# Reading a Toxin Surface: A Nanobody on a RelE/ParE-Family Protein

A helical surface that mixes greasy side chains with charged ones poses a double problem: a binder must cover the first without stranding the second. The target here is a type II toxin-antitoxin system toxin of the RelE/ParE family, from Haliscomenobacteraceae. Such toxins are normally held in check by a partner antitoxin.

Target sequence: MPTRHILITPAAQAGLTQARDYLNERRDGLGDEFINDFLDVVNPLLSFPDLYPPVRGKIRRGIVNRFRYIFTYIVQDDAIVIARVIHGRTNTEYY

The starting binder was a nanobody, numbered sequentially along the chain shown.

Starting binder sequence: DVQLQASGGGSVQAGGSLRLSCVASQNIFDFYSMGWYRQVPGSQRERVALIFWDFIDPAGSVEGRFTISRDNAKNSIYLQMNNLKPEDSAVYYCRARFGKEYWGQGTQVTVSS

A model of the two together, with the target as the first chain:
Amino acid sequence: MPTRHILITPAAQAGLTQARDYLNERRDGLGDEFINDFLDVVNPLLSFPDLYPPVRGKIRRGIVNRFRYIFTYIVQDDAIVIARVIHGRTNTEYY
Amino acid sequence: DVQLQASGGGSVQAGGSLRLSCVASQNIFDFYSMGWYRQVPGSQRERVALIFWDFIDPAGSVEGRFTISRDNAKNSIYLQMNNLKPEDSAVYYCRARFGKEYWGQGTQVTVSS
């Protein structure tokens, strides 16, 4: 069995779905590109769980740069737990 | 190197069902995003359903009629297609992604009125 695997919380699943739907509404297929980029940023954590910097306590944060999304995660004994997927703040989202 | 073999396509009347299968050359499901795409001539491939880790993400256009699943013991993913419509006619492709993309050969689905 692999020594480490990835779990995704309901909150992070909702964040992924919201991001994909938002981006697809702006342009066909853009949300699918976001999902691919997210996976490319997350999958290295299987080998390098501490790759991205801590932000508070055990919580670490990675960035999906092209789309200005962030995700937070926690390293547990045999799992990487993705806790949140959140759009980085922009002026257009508040107005 | 990952090889994917898709099968299960065919001709069916509208309202019918088909089950597509995709067999991988090795057990990859713990690390790879797996999915089904479809393409009609002259168009780009369209995502039908994606599965990775414990997340399943069906396309809105087929939500409720198609179900993606996997069987790690058989190195396979499946697409159960119910209540098929003529608009579902396309070549269906299996995809695996872990940084690099791997595509199976397509399997034709044809839905008659």

The target's site combines helices bearing L16, I35, L39, V42 and L46 with a strand carrying I6, L7 and I8. Among these lie polar Q13, N36 and N43, basic R20 and acidic D40. At the outset, the binder's F31 (first loop, CDR1) lay against L46, while F52, W53 and F55 (second loop, CDR2) covered greasy ground and Q13. D57, also in CDR2, formed a salt bridge with R20. In the third loop, CDR3, R95 hydrogen-bonded to N36, R97 paired with D40, and F98 sat against N43.

The structures and the verdicts on binding alike came from a prediction model; they are reasonable estimates, and nothing here was measured.

## 1. F55->L + R95->E

The F55->L + R95->E variant, modelled in complex with the target, was seemingly a much weaker binder than the starting design, which remained the baseline. In CDR2, F55 had packed against the target's Q13; in CDR3, R95 had hydrogen-bonded to N36. The model could not place either new side chain reliably, so the contacts offer no direct explanation. Glutamate reverses arginine's charge, which may have hurt, but the paired replacements cannot be separated.

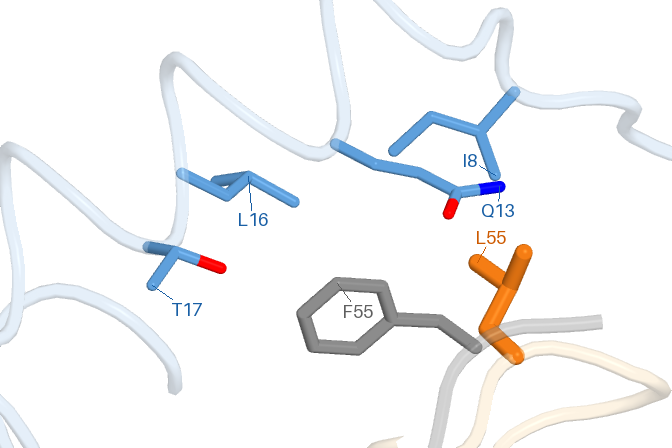
F55->L in the variant, laid onto the earlier pose, near target residues I8, Q13, L16 and T17; the old side chain is gray, the new one orange and the target blue. Dashes in these pictures mark polar contacts in a single prediction; a bond that most other predictions lack is treated as absent in the text.

## 2. F98->N

Against the baseline, F98->N likely won on binding, and by a large margin; it was carried forward. F98, in CDR3, had packed on the target's N43. N98 made only light contact with D40 and N43, while the binder shifted in its pose. The backbone of F31 gained a hydrogen bond to N43, L50 reached I35, and F52 exchanged I35 for I6. W53 gave up F38 and L39. A plausible reason is that a small polar side chain suits these polar neighbors better than an exposed aromatic ring.

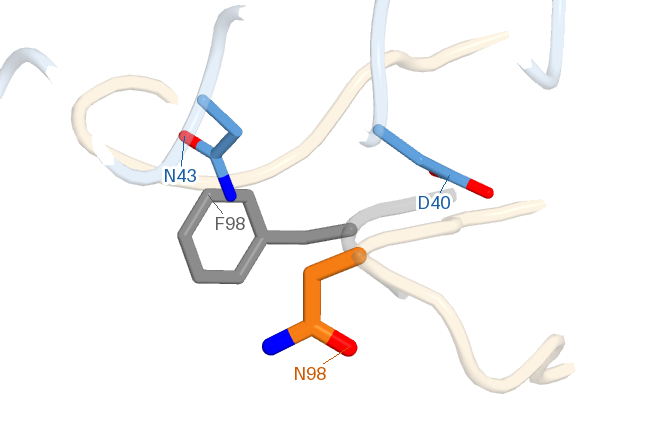
F98->N beside target residues D40 and N43.

## 3. R95->P

The R95->P variant was a predicted drop, binding the target far less well than the baseline, which stayed unchanged. R95 in CDR3 had supplied a hydrogen bond to the target's N36; P95 made no lasting contact. The pose also moved: F52 gained I8 and I35 but lost I6, while W53 gained I8 and lost H5 and L46. The added greasy contacts evidently did not compensate in the model. Proline's side chain has no polar group to replace arginine's, a likely part of the loss.

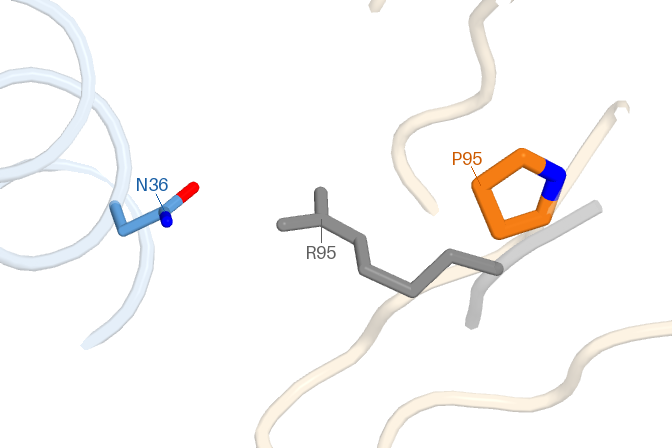
R95->P beside target residue N36.

## 4. F55->G + D57->E

The F55->G + D57->E variant showed much reduced predicted binding to the target, so the baseline stood. Both positions lie in CDR2. F55 had by now packed against I8, Q13, L16 and I35, and D57 had held R20 through a salt bridge. Neither new side chain could be positioned with confidence. Glycine has no side chain with which to cover that greasy patch, a probable handicap. Glutamate keeps the acid but is longer, and its own effect remains unknown.

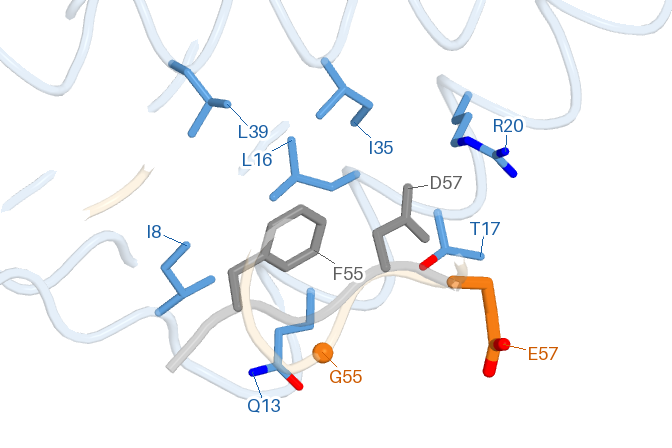
F55->G + D57->E near target residues I8, Q13, L16, T17, R20, I35 and L39.

## 5. F31->N + S33->D

Under F31->N + S33->D, the predicted affinity moved downward, though less drastically than in the previous round, and the baseline was kept. In CDR1, N31 preserved the backbone hydrogen bond to the target's N43 but lost F31's packing on L46. D33 packed on L39, which S33 had only grazed. Elsewhere, R95 lost its hydrogen bond to N36 and the backbone of G99 lost one to D40. New contacts from L50 to L39, from the backbone of P58 to R20, and from R97 to the backbone of N36 did not make up the difference. Placing polar groups against leucines is a likely cost, shared between the two replacements.

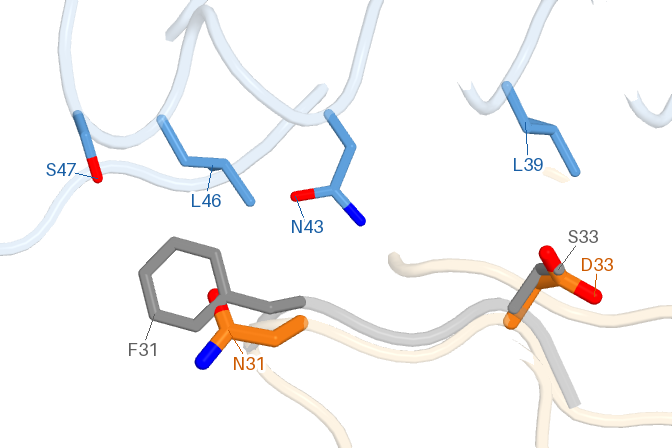
F31->N + S33->D near target residues L39, N43, L46 and S47.

## 6. D57->I + N98->T

The D57->I + N98->T variant, modelled in complex with the target, was seemingly a much weaker binder, and the baseline did not change. In CDR2, D57 had paired with the target's R20; in CDR3, N98 had lightly touched D40 and N43. The modelled positions of I57 and T98 were too uncertain to interpret. Isoleucine cannot neutralize an arginine, which offers a plausible reason, but this round alone cannot apportion the loss.

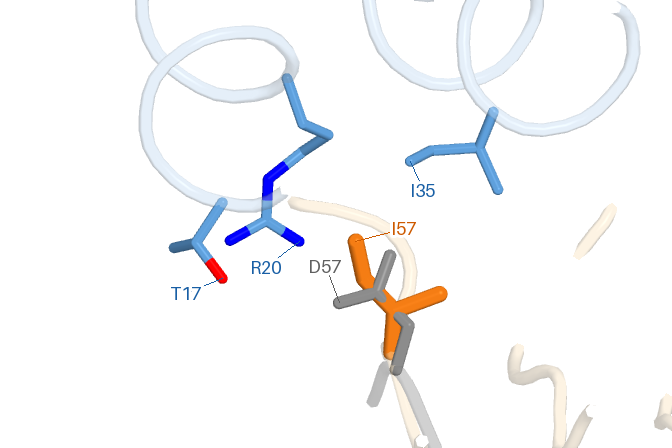
D57->I near target residues T17, R20 and I35.

## 7. N98->A

Against the baseline, N98->A likely lost on binding, so N98 was retained. A98, in CDR3, made no durable contact where N98 had brushed the target's D40 and N43. With a shift in pose, F52 recovered I35 but lost I6, W53 regained F38 and L39 but lost H5, and L50 let go of I35. So slight a direct contact does not fully explain the result. Alanine is small but nonpolar, so the loss of polarity may have contributed.

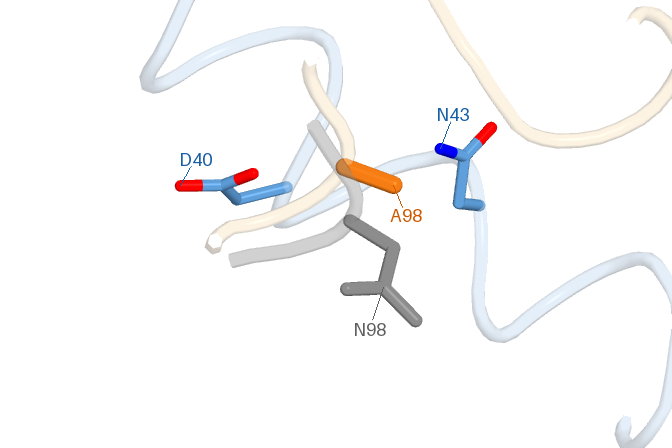
N98->A beside target residues D40 and N43.

## 8. F31->I

The F31->I variant was a predicted drop, a weaker binder than the baseline, which therefore stood. F31, in CDR1, had packed on the target's L46 and used its backbone to hydrogen-bond N43; I31 held neither contact. The pose shifted, giving W53 new contacts with I8, L39 and V42 while removing R47 from D32, L50 from I35 and F52 from I6. Isoleucine is greasy but smaller than phenylalanine and not aromatic, so the lost bulk is a reasonable suspect.

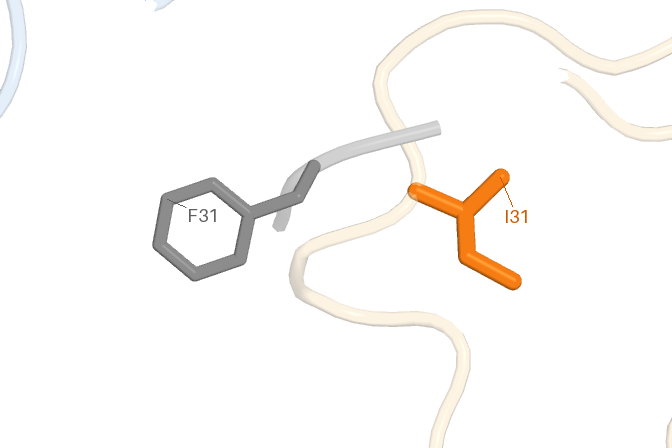
F31->I, with the old binder laid onto the new pose; no target residue is close enough to be drawn.

## 9. F31->I + F52->L

The F31->I + F52->L variant showed much reduced predicted binding to the target, leaving the baseline in place. This time I31 kept the backbone hydrogen bond to N43 but not the packing on L46. In CDR2, L52 stayed on L39 but lost I6. W53 gained I8, L39 and V42 and lost H5 and L46, while D54 lost its hydrogen bond to the backbone of I8. Since F31->I alone had a milder predicted loss, F52->L probably added to the damage here, perhaps by removing aromatic surface.

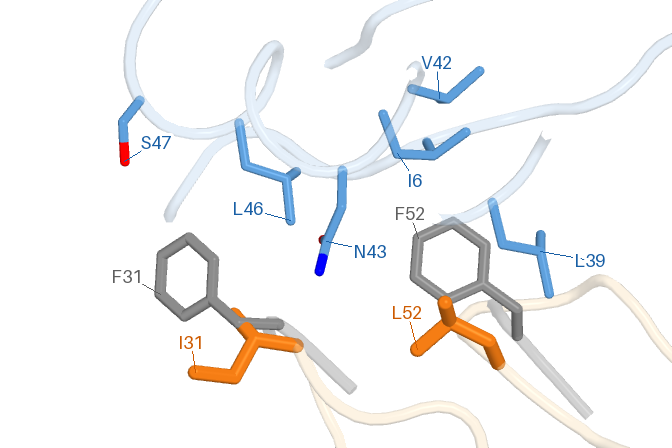
F31->I + F52->L near target residues I6, L39, V42, N43, L46 and S47.

## 10. F31->L + R97->N

Under F31->L + R97->N, the predicted affinity moved sharply downward, and the baseline was retained. F31 in CDR1 had contacted N43 and L46; R97 in CDR3 had packed on N36 and formed a salt bridge with the target's D40. Neither replacement settled into a trustworthy modelled position. Asparagine is uncharged and cannot restore that salt bridge, a likely contributor, although the change at F31 may also have mattered.

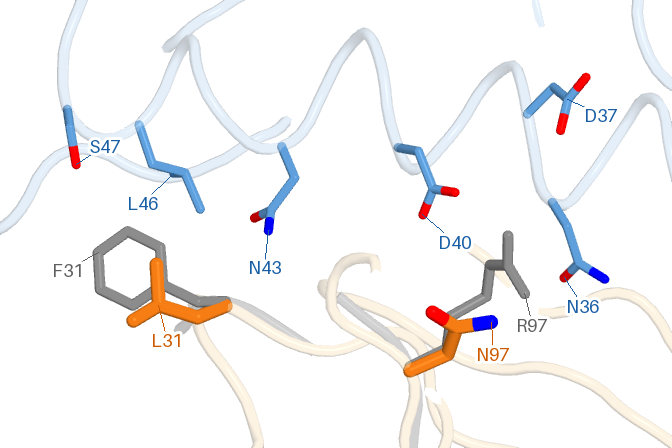
F31->L + R97->N, laid onto the earlier pose, near target residues N36, D37, D40, N43, L46 and S47.

## 11. L50->F + D54->S

The L50->F + D54->S variant, modelled in complex with the target, was seemingly a much weaker binder, so neither CDR2 replacement was adopted. F50 still packed on the target's I35, as L50 had. S54 kept the hydrogen bond to the backbone of I8 but lost D54's packing on L7. N98 even gained a hydrogen bond to N43. Serine's smaller size may account for the lost packing, but these contacts do not explain so large a predicted penalty.

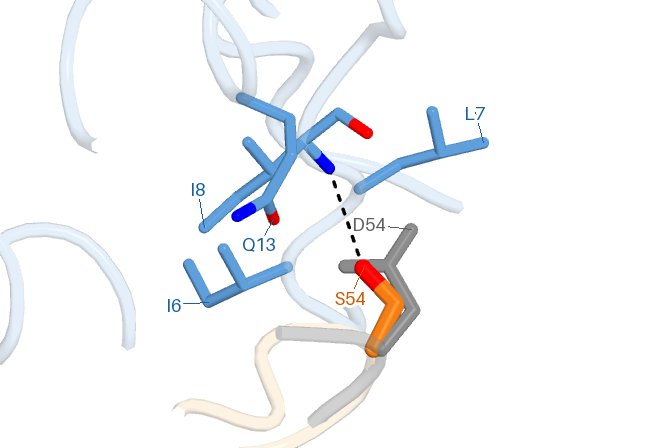
D54->S near target residues I6, L7, I8 and Q13.

## 12. D57->G

Against the baseline, D57->G likely lost on binding, and heavily; D57 was kept. Here the CDR2 position was tested alone. D57 had packed on the target's R20 and formed a salt bridge with it. The model gave no dependable placement for G57, but glycine has no side chain to carry an opposing charge. Loss of the acid is therefore the likeliest reason, and it is consistent with the poor prediction when isoleucine stood here.

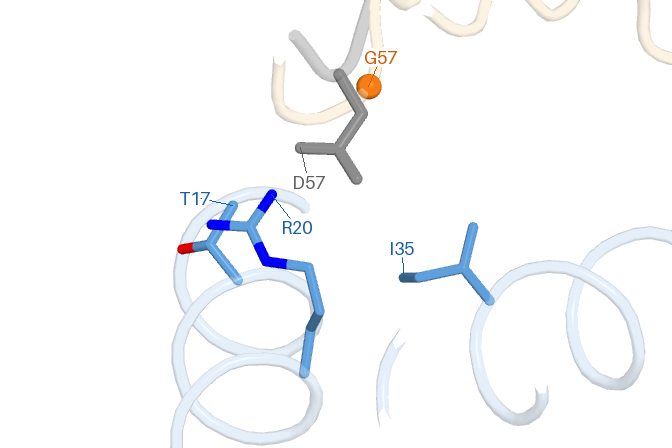
D57->G, laid onto the earlier pose, near target residues T17, R20 and I35.

## 13. R97->W + G99->S

The R97->W + G99->S variant was a predicted drop, binding the target far less well, and the baseline survived. Both residues lie in CDR3. W97 packed on and hydrogen-bonded to the target's D40, but lost R97's salt bridge there and its packing on N36. S99 merely skimmed D40, without G99's backbone hydrogen bond. The pose shifted: F52 traded I6 for I35, W53 traded H5 for I8 and L39, and L50 left I35. Tryptophan's lack of positive charge opposite an aspartate is a probable weakness, though G99->S may share the blame.

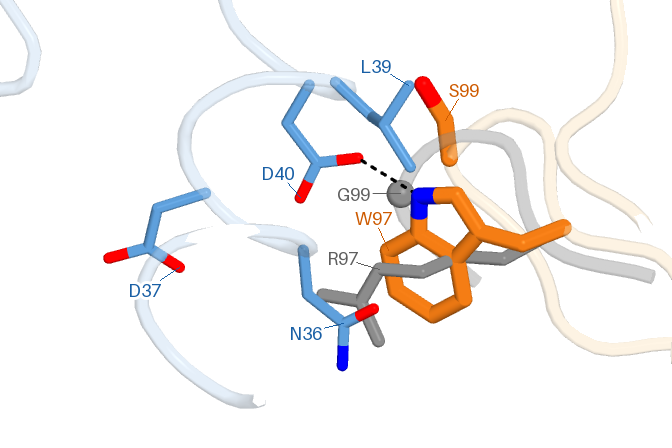
R97->W + G99->S near target residues N36, D37, L39 and D40.

## 14. D54->N + F55->W

The D54->N + F55->W variant showed improved predicted binding to the target, and both CDR2 replacements entered the baseline. N54 kept D54's packing on L7 and its hydrogen bond to the backbone of I8. W55 held I8, Q13, L16 and I35 and added L39. N98 gained a hydrogen bond to N43, while R47 lost packing on D32, L50 on I35 and D57 on R20. Tryptophan's larger aromatic surface may have helped, but the two replacements were not separated.

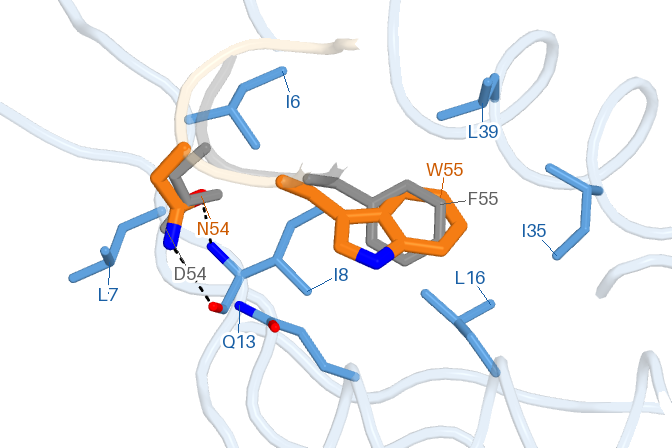
D54->N + F55->W near target residues I6, L7, I8, Q13, L16, I35 and L39.

## 15. L50->V + F52->N

Under L50->V + F52->N, the predicted affinity moved upward, and both CDR2 replacements were carried forward. L50 had only skimmed I35 and L39; V50 made no steady contact. F52 had packed on I6, L39 and N43; N52 retained only L39. As the pose shifted, Y32 in CDR1 packed on L39 and D40 and hydrogen-bonded to D40. In exchange, F31 lost N43 and L46, and R47 lost its salt bridge with D32. Y32's mixed aromatic and polar character may suit this ground, but the gain belongs to the pair.

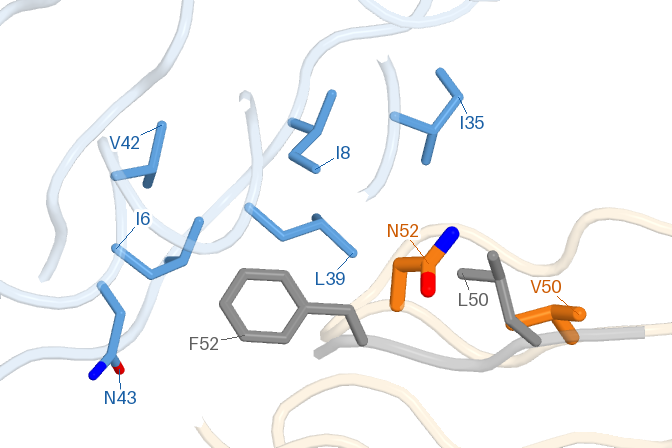
L50->V + F52->N near target residues I6, I8, I35, L39, V42 and N43.

## 16. S33->I + W55->L

The S33->I + W55->L variant, modelled in complex with the target, was seemingly a much weaker binder, so the baseline held. S33 in CDR1 had only grazed L39, whereas W55 in CDR2 had covered I8, Q13, L16 and I35. No reliable placement emerged for either new side chain. Leucine offers less surface than tryptophan and no aromatic ring, a plausible cause, though the contribution of I33 is unresolved.

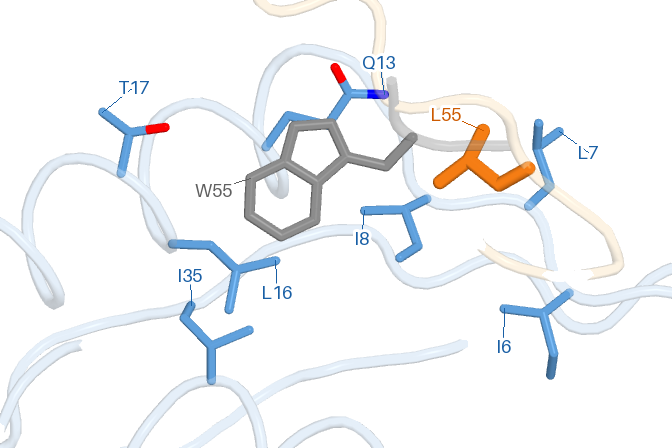
W55->L, laid onto the earlier pose, near target residues I6, L7, I8, Q13, L16, T17 and I35.

## 17. N52->L + R97->K

Against the baseline, N52->L + R97->K likely lost on binding by a wide margin, and neither was kept. In CDR2, L52 touched I8, I35, F38 and L39 only lightly, where N52 had packed on L39. In CDR3, K97 stayed on N36 but lost the salt bridge with D40. The pose shifted, and Y32 lost its contacts with L39 and D40. W53 gained I8 and W55 a hydrogen bond to T17. Lysine keeps the positive charge, so the missing salt bridge suggests that charge alone was not enough here.

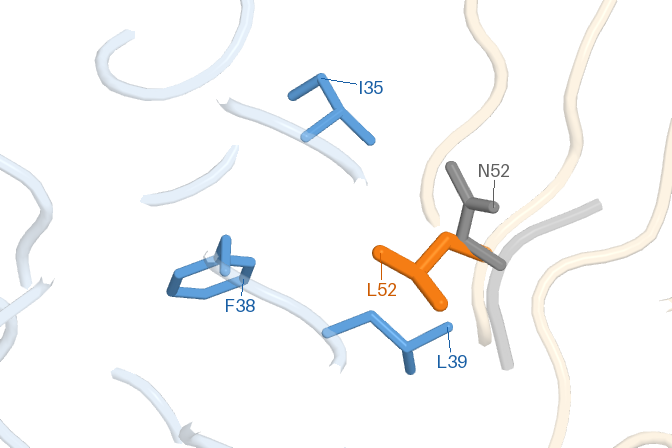
N52->L near target residues I35, F38 and L39.

## 18. Y32->N + S33->N

The Y32->N + S33->N variant was a predicted drop, far weaker than the baseline, which was left intact. In CDR1, Y32 had packed on L39, D40 and N43 and hydrogen-bonded to D40. N32 only brushed L39 and N43, although N33 packed on L39. Asparagine is polar but lacks tyrosine's aromatic bulk, a likely reason for the lost packing; the effect of S33->N remains entangled with it.

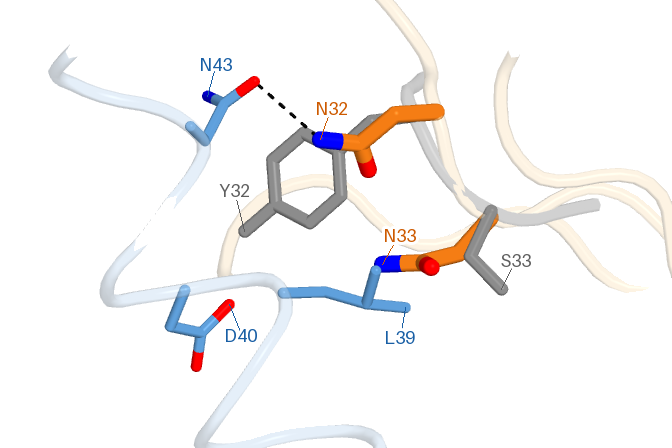
Y32->N + S33->N near target residues L39, D40 and N43.

## The final design

The best design overall was the one from round 15, carrying L50->V, F52->N, D54->N, F55->W and F98->N. It was predicted to bind far better than the start, with a confidently modelled interface.

Final binder sequence: DVQLQASGGGSVQAGGSLRLSCVASQNIFDFYSMGWYRQVPGSQRERVAVINWNWIDPAGSVEGRFTISRDNAKNSIYLQMNNLKPEDSAVYYCRARNGKEYWGQGTQVTVSS

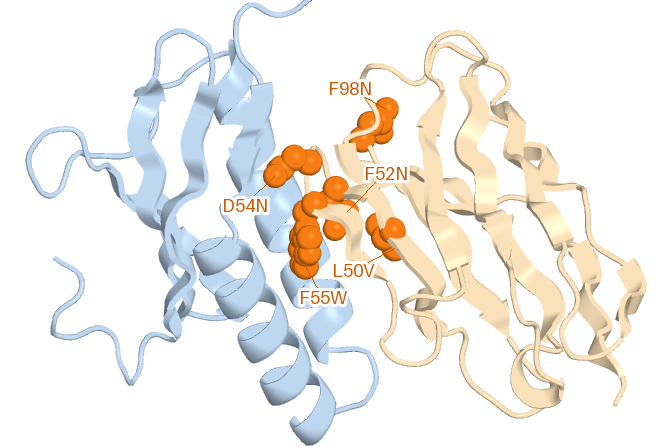
The whole final complex, with the target in pale blue, the binder in pale orange and the side chains that differ from the start as orange spheres.

## What this target wants from a binder

The predictions favor a broad aromatic side chain at binder position 55, over the target's I8, Q13, L16 and I35. Tryptophan appeared in an improved design, while leucine and glycine appeared only in poor ones, always alongside another replacement. W53 extends this cover over I6, L39, V42 and N43, but was never varied.

Charge needs equal care. D57 should stay acidic opposite the target's R20: its replacement by glycine alone was heavily penalized, and even glutamate came in a poor pair. R97 should stay arginine opposite D40. Asparagine, tryptophan and lysine all came with large predicted losses, though never alone. R95 is best kept for its hydrogen bond to N36, as the isolated change to proline suggests.

Near D40 and N43, the predictions favor a small polar side chain at position 98. Asparagine beat both phenylalanine and alanine in single replacements; threonine was tested only alongside the loss of D57. At position 54, asparagine kept its hold on L7 and I8 in a better design, while serine came in a worse one.

Position 52 depends on its surroundings. Asparagine came with a gain beside V50, and leucine with losses in two different backgrounds. Y32 appears valuable in the final pose, where F31 no longer makes its earlier contacts; replacing F31 was unfavorable before that shift and was not tested after it.

The main things to avoid are trimming the aromatic cover, removing charges that face R20 or D40, and judging a replacement by its contact tally. The hydrogen bond from N98 to N43 arose in both a much poorer design and a better one, so no single contact settles the prediction.